# Editing a minibinder against chloramphenicol acetyltransferase

The target is chloramphenicol acetyltransferase.

Target sequence: MVVFVHIASFTSITGGGEFLMEDFTGLSSGVRVFTGNEDYSGTYLTNPTVPSPYRIPTRSFVQIKKHAIVGANVVILPGVEIGEGAVIGANSLVTKNCKPWTVYFGSPAKAIKRRPSENILALENTLKAKVYDSMGNYIAKEKWS

Starting binder sequence: MLDLKIYGLDFVAEKHGSDIWVYAIEDGKKIHIAEIDGDQDRSLSLVNRPRNRKYLTPETINKLLELAEKIYKYLFYN

Co-folded model of the target and the binder:
Amino acid sequence: MVVFVHIASFTSITGGGEFLMEDFTGLSSGVRVFTGNEDYSGTYLTNPTVPSPYRIPTRSFVQIKKHAIVGANVVILPGVEIGEGAVIGANSLVTKNCKPWTVYFGSPAKAIKRRPSENILALENTLKAKVYDSMGNYIAKEKWS
Amino acid sequence: MLDLKIYGLDFVAEKHGSDIWVYAIEDGKKIHIAEIDGDQDRSLSLVNRPRNRKYLTPETINKLLELAEKIYKYLFYN
Repeated sequence: MVVFVHIASFTSITGGGEFLMEDFTGLSSGVRVFTGNEDYSGTYLTNPTVPSPYRIPTRSFVQIKKHAIVGANVVILPGVEIGEGAVIGANSLVTKNCKPWTVYFGSPAKAIKRRPSENILALENTLKAKVYDSMGNYIAKEKWS
Repeated sequence: MLDLKIYGLDFVAEKHGSDIWVYAIEDGKKIHIAEIDGDQDRSLSLVNRPRNRKYLTPETINKLLELAEKIYKYLFYN
């Protein structure tokens, strides 16, 4: 068990679908995560004031994999996985899955460079040795040396 | 301490140093699920365990972020 999941102020997760953040991840300020959509095809009425069956929104997901960093004011659309160690630059619009250990930027977000993983993964192992006891139980933060 | 009810589930927020620890209440027991930063921006840190997933829903996360400043003022200003 690891506690290193952080969500900054003014960030929201909406859409009624599934949402998962893995360890060592963070959402910066003002991030908008959308896990579902209204029907944009013109087949159904929209918005939450409309009852079933006249409104049929799509429930999807967003997953933020280990070590991913999401910059301020990023928008993440439904059905997206942010890959392990991916970095999303501030103000980006993420419309598709992001590859591991890759830096993305823009609207729509595009890969702009690789992010080295070796030192990050080594530091994670060192830190885990300090934050878990020999039985694998999480040690309270104030007890870390 | 502050008792909270969020979408029908019971939670407790307590001082822990300069920060706030948030617990879900299950069968009378406190389960540590999150922390609210007391120093700068009232950001949220999640205790990211599988057993906590049923409490760390988007709805609860959104509500804790919304209420964070009020929770802080209640716990630290009296």

All structures and effects of edits described here are computed predictions, not measurements.

## Round 1: L46H, P58R, N62E

Upon L46H, P58R and N62E, the complex is predicted to form far less readily than with the reference, the best design so far and initially the starting binder. The variant cannot be placed reliably. In the reference, strand residue L46 packs against target V5 and I7, while helix residues P58 and N62 meet target I13. Polar and charged replacements probably suit these hydrophobic surfaces poorly.

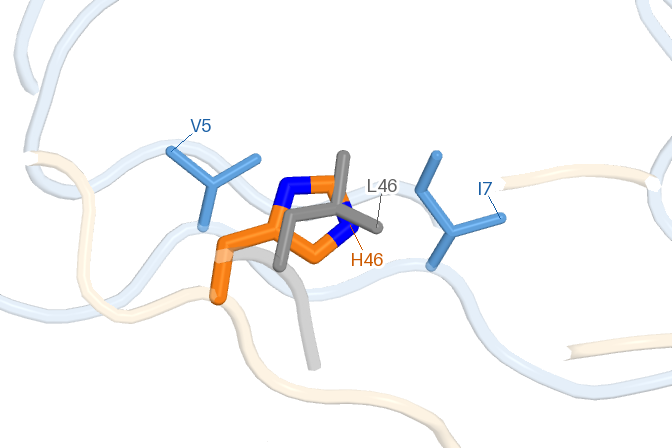
L46H beside target V5 and I7, with the old side chain gray, the new one orange and target residues blue. Each close-up shows one of several predicted models, with close polar atoms joined by dashes; some don't hold up in repeat predictions, and the text doesn't count them.

## Round 2: W21R, V47Y

W21R with V47Y likely makes the binder looser than the reference. Strand residue W21 has no stable target contact, whereas R21 forms a salt bridge with target E142. In a loop, Y47 keeps the valine's contact with target V3 and adds target M1. These gains do not explain the decline.

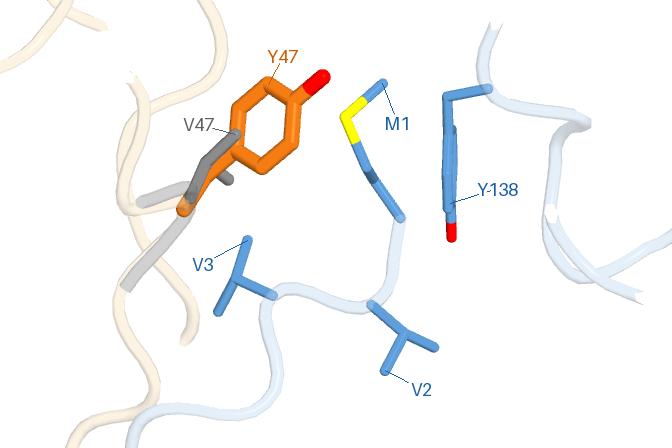
V47Y with target M1, V2, V3 and Y138.

## Round 3: L44I, L46A

The expectation is that L44I with L46A greatly weakens binding. Both strand positions keep their backbone hydrogen bonds, 44 to target I7 and 46 to target V5. However, the short alanine no longer reaches target I7, and binder D41 loses its backbone hydrogen bond to target S9. Strand pairing apparently needs side-chain packing to support it.

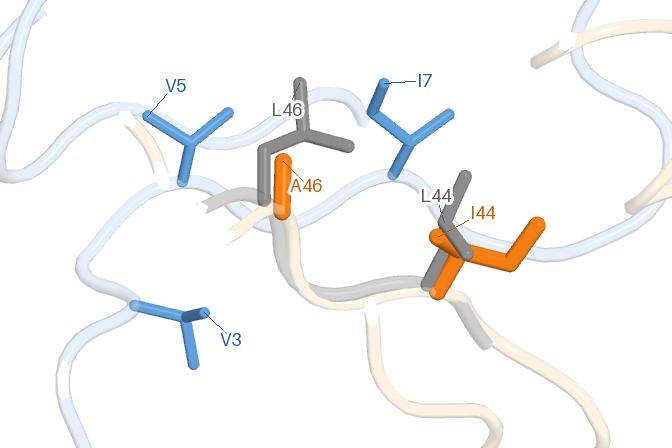
L46A and L44I with target V3, V5 and I7.

## Round 4: L44Q, R49E, R53E

If we introduce L44Q, R49E and R53E, we see much looser predicted binding. No dependable bound arrangement emerges. In the reference, L44 pairs with target I7, loop residue R49 rests on target M1, and helix residue R53 grazes target L20. The charge reversals may be unwelcome given nearby target E22 and D23, but their effect cannot be separated from that of L44Q.

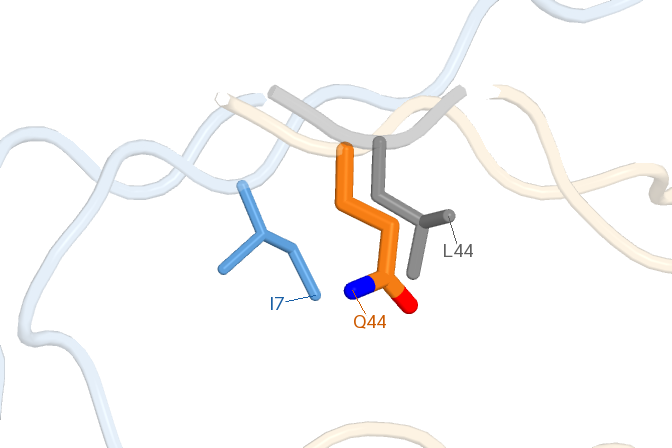
L44Q with target I7.

## Round 5: L44T, S45I, R49V

For L44T, S45I and R49V, the computed binding verdict is strongly unfavorable. T44 retains the backbone pairing, and I45, like the serine, only brushes target V5 and H6. Position 49 shifts from target M1 to V3, and binder L65 gains target I7. Binder N48, however, loses its packing on target V5 and its hydrogen bonds to target D23 and the M21 backbone, a plausible cause of the drop.

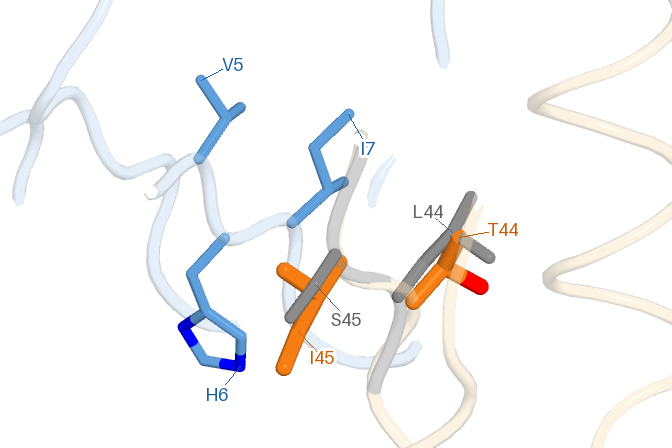
L44T and S45I with target V5, H6 and I7.

## Round 6: L46F, P58N

Against the reference, L46F with P58N is predicted to give a far poorer binder. F46 keeps the leucine's contacts. N58 stays on target I13 and adds a hydrogen bond to the target G17 backbone, while binder L65 picks up target I7. The contacts offer no explanation, though the ring's bulk or the loss of proline's rigidity could matter.

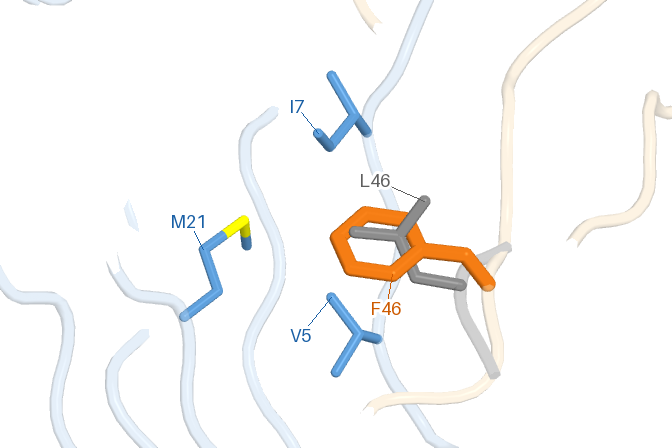
L46F with target V5, I7 and M21.

## Round 7: D3S, S45N

Upon D3S and S45N, the complex is predicted to form more readily. Position 3, in the binder's first strand, has no lasting target contact before or after. Where S45 only skims target V5 and H6, N45 packs against target V3 and hydrogen-bonds to H6, while binder S43 gives up its contacts with that histidine. The longer amide plausibly suits this partly polar spot, although D3S may also contribute. Both edits enter the reference.

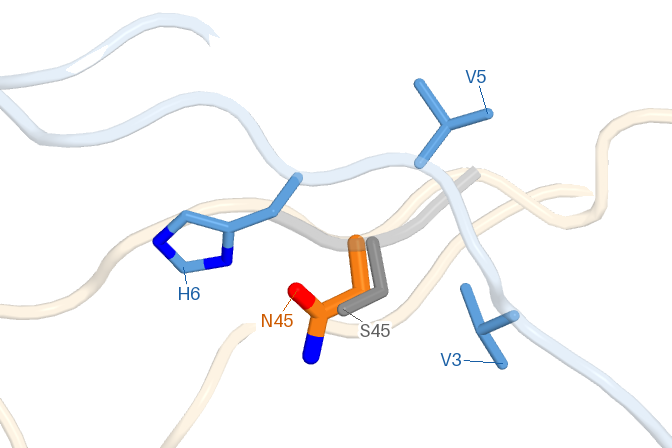
S45N with target V3, V5 and H6.

## Round 8: R49Y, R53L

R49Y with R53L likely makes the binder much looser than the new reference. There, R49 lies against target Y138 and R53 against target L20. Y49 instead packs on target L20 and M21 and hydrogen-bonds to the F19 backbone. L53 makes no consistent contact, and binder I61 loses target I13. The tyrosine's new position may come at the expense of helix packing.

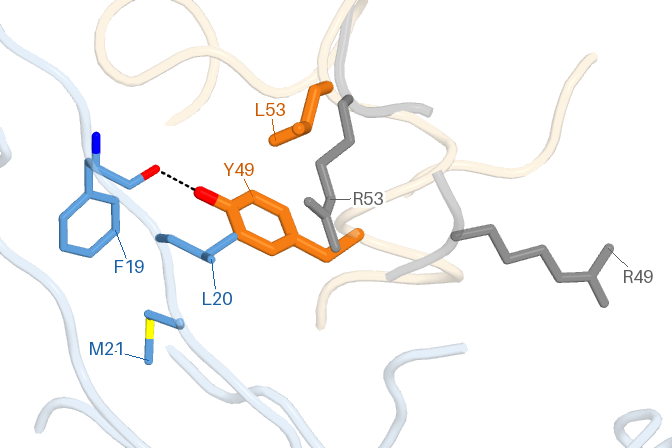
R49Y and R53L with target F19, L20 and M21, the old binder laid onto the new pose.

## Round 9: R49F, P58Y

R49F with P58Y is expected to weaken binding sharply. F49 leaves target Y138 and scarcely meets target V2. Y58 keeps target I13, adds packing on G16 and F19, and hydrogen-bonds to the G16 backbone. As in round 5, binder N48 loses target V5, M21 and D23, which the tyrosine's gains apparently cannot offset.

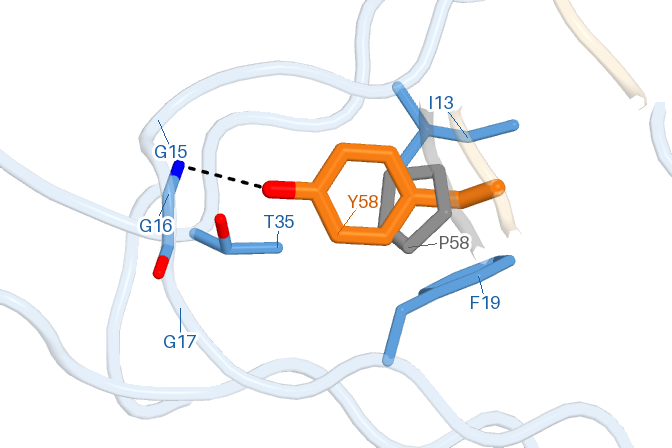
P58Y with target I13, G15, G16, G17, F19 and T35.

## Round 10: L46F, N62F

Introducing L46F and N62F gives much looser predicted binding. The variant's position on the target is unresolved. Reference N62 packs on target I13 and hydrogen-bonds to its backbone, a bond that a phenylalanine side chain cannot make. F46 may also crowd target V5 and I7, although neither of its appearances isolates it.

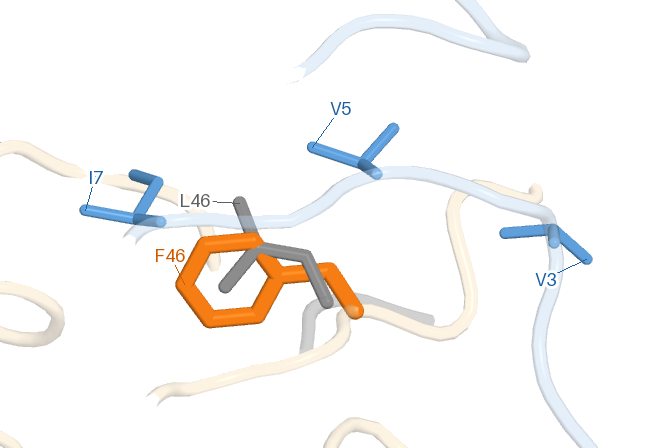
L46F with target V3, V5 and I7.

## Round 11: L44I, L46Q

Looking at L44I and L46Q, the predicted binding verdict is heavily unfavorable. No trustworthy complex results. I44 preserves the pairing with target I7 in round 3, which casts suspicion on Q46: its polar amide replaces a leucine lying against target V5 and I7.

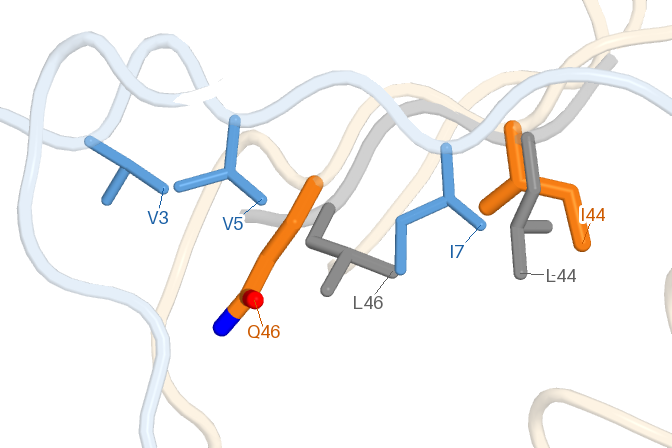
L46Q and L44I with target V3, V5 and I7.

## Round 12: H32A, D41P, Y77E

Relative to the reference, H32A, D41P and Y77E are predicted to yield a better binder. Strand position 32 still packs on target M1 as alanine. Loop residue P41 lacks the backbone hydrogen bond that D41 makes to target S9, helix position 77 remains without stable contact, and binder I61 loses target I7. The contacts do not account for the gain, though proline might stiffen the loop before the pairing strand. All three edits are carried forward.

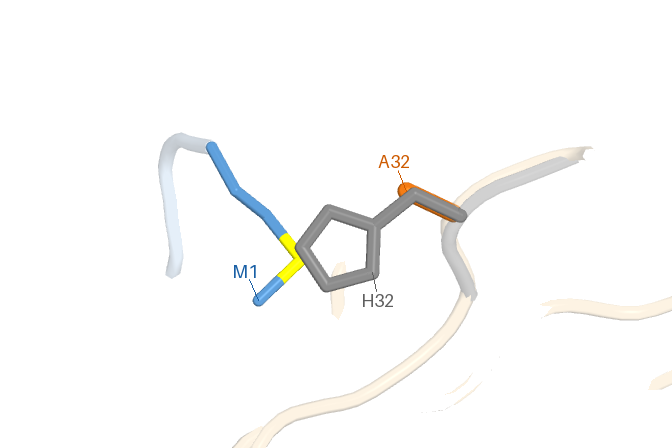
H32A with target M1.

## Round 13: L44I, N45E, I61M

Upon L44I, N45E and I61M, the modelled complex forms far less readily. I44 keeps its backbone pairing, and E45 retains the asparagine's contacts while adding packing on target H6. Helix residue M61 extends from target I13 to F19. Binder L65 gains target A8 and T11, while binder E35 loses target M1. These contacts leave the large decline unexplained, though placing a charge at 45 may be costly.

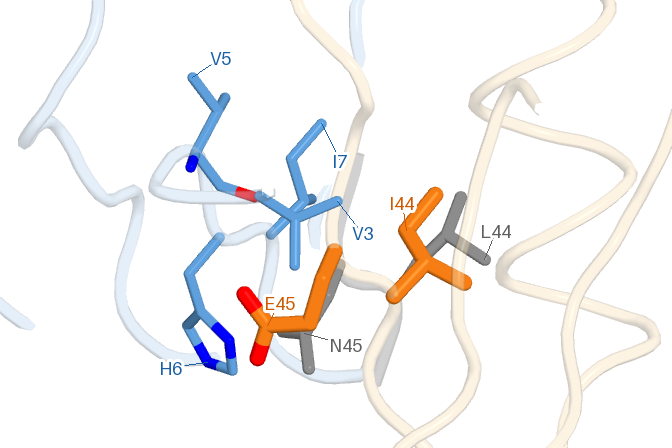
N45E and L44I with target V3, V5, H6 and I7.

## Round 14: A34R, S43A, N45D

A34R, S43A and N45D likely make the binder far looser. The prediction settles on no convincing pose. In the reference, strand residue A34 grazes target M1, loop residue S43 lies on target A8, and N45 engages target V3 and H6. Arginine may be too large at 34, and aspartate replaces the hydrogen-bond-donating amide at 45 with a charge.

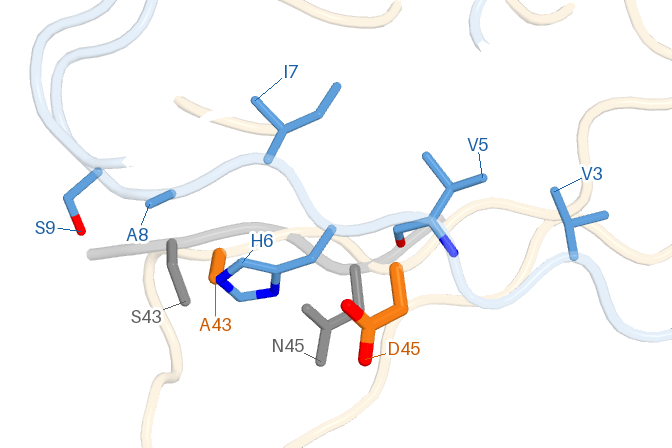
S43A and N45D with target V3, V5, H6, I7, A8 and S9.

## Round 15: A34I, L46I, R49S

The forecast is that A34I, L46I and R49S greatly weaken binding. I34 loses the light touch on target M1. I46 trades packing on target I7 for V2, keeps V5 and adds backbone pairing with F4. S49 leaves a marginal contact with target Y132 to pair with the V2 backbone. Elsewhere, binder H16, V47 and N48 gain target E142, Y138 and M1, respectively, but binder W21, A32 and E35 all lose target M1. The target's N-terminus seems to rearrange unfavorably.

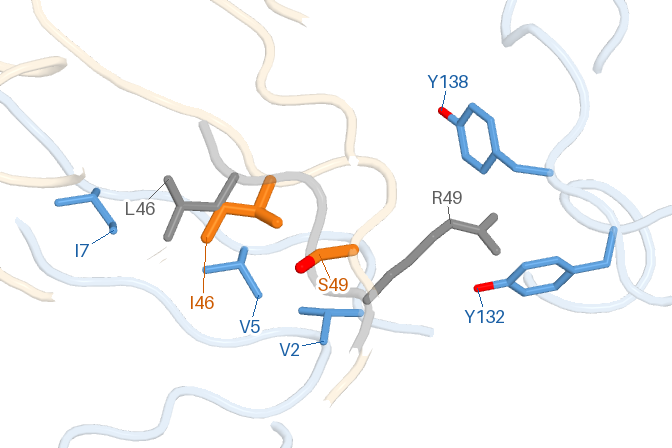
L46I and R49S with target V2, V5, I7, Y132 and Y138.

## Round 16: A34L, L44N

If we introduce A34L and L44N, predicted binding becomes much looser. The binder has no well-defined placement. Leucine adds bulk beside target M1, and asparagine, which favors strands less than leucine does, may unsettle the pairing of position 44 with target I7.

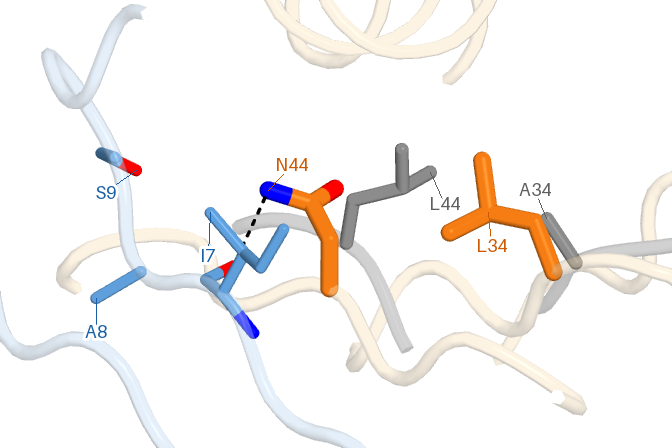
L44N and A34L with target I7, A8 and S9.

## Round 17: N45L, N62W

For N45L and N62W, the computed binding verdict is strongly unfavorable. The bound structure is uncertain. Both edits remove amides that hydrogen-bond to the target, N45 to H6 and N62 to the I13 backbone, and hydrophobic bulk appears to be a poor substitute.

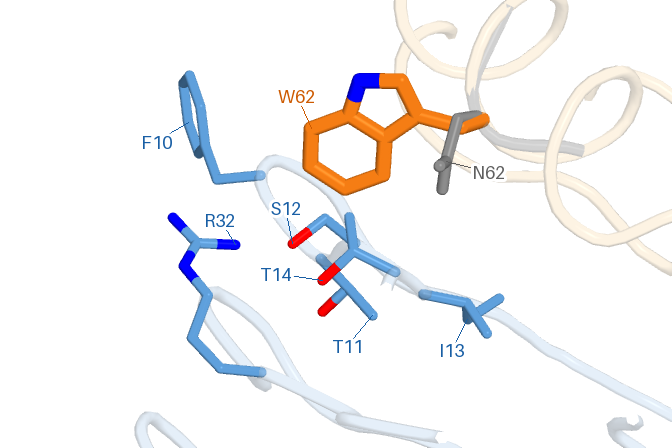
N62W with target F10, T11, S12, I13, T14 and R32, the variant laid onto the earlier design's pose.

## The final design and the target's preferences

The best design comes from round 12 and carries D3S, H32A, D41P, S45N and Y77E. It is predicted to bind far better than the start, with a confidently modelled interface.

Final binder sequence: MLSLKIYGLDFVAEKHGSDIWVYAIEDGKKIAIAEIDGDQPRSLNLVNRPRNRKYLTPETINKLLELAEKIYKYLFEN

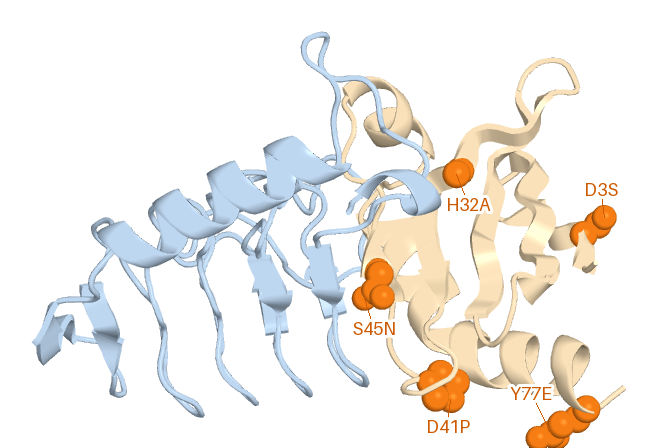
The whole final complex, with the target pale blue, the binder pale orange and side chains that differ from the start as orange spheres.

The predictions favor a binder strand paired with the target's N-terminal strand, with leucines at 44 and 46 bonding to the backbones of target I7 and V5. Hydrophobic packing surrounds this pairing: binder L46 covers target V5 and I7, L65 meets I7, and P58 and I61 meet I13. Binder W21, A32, E35 and V47 gather around target M1, and S43 rests on target A8. Neutral amides supply the side-chain hydrogen bonds: binder N45 to target H6, N48 to target D23 and the M21 backbone, and N62 to the target I13 backbone.

Because edits always come in groups, individual preferences remain inferences. The predictions argue against replacing binder L44, L46, R49 or P58, enlarging A34, putting acidic or hydrophobic residues at 45 or 62, and gaining peripheral contacts at the cost of those made by N48.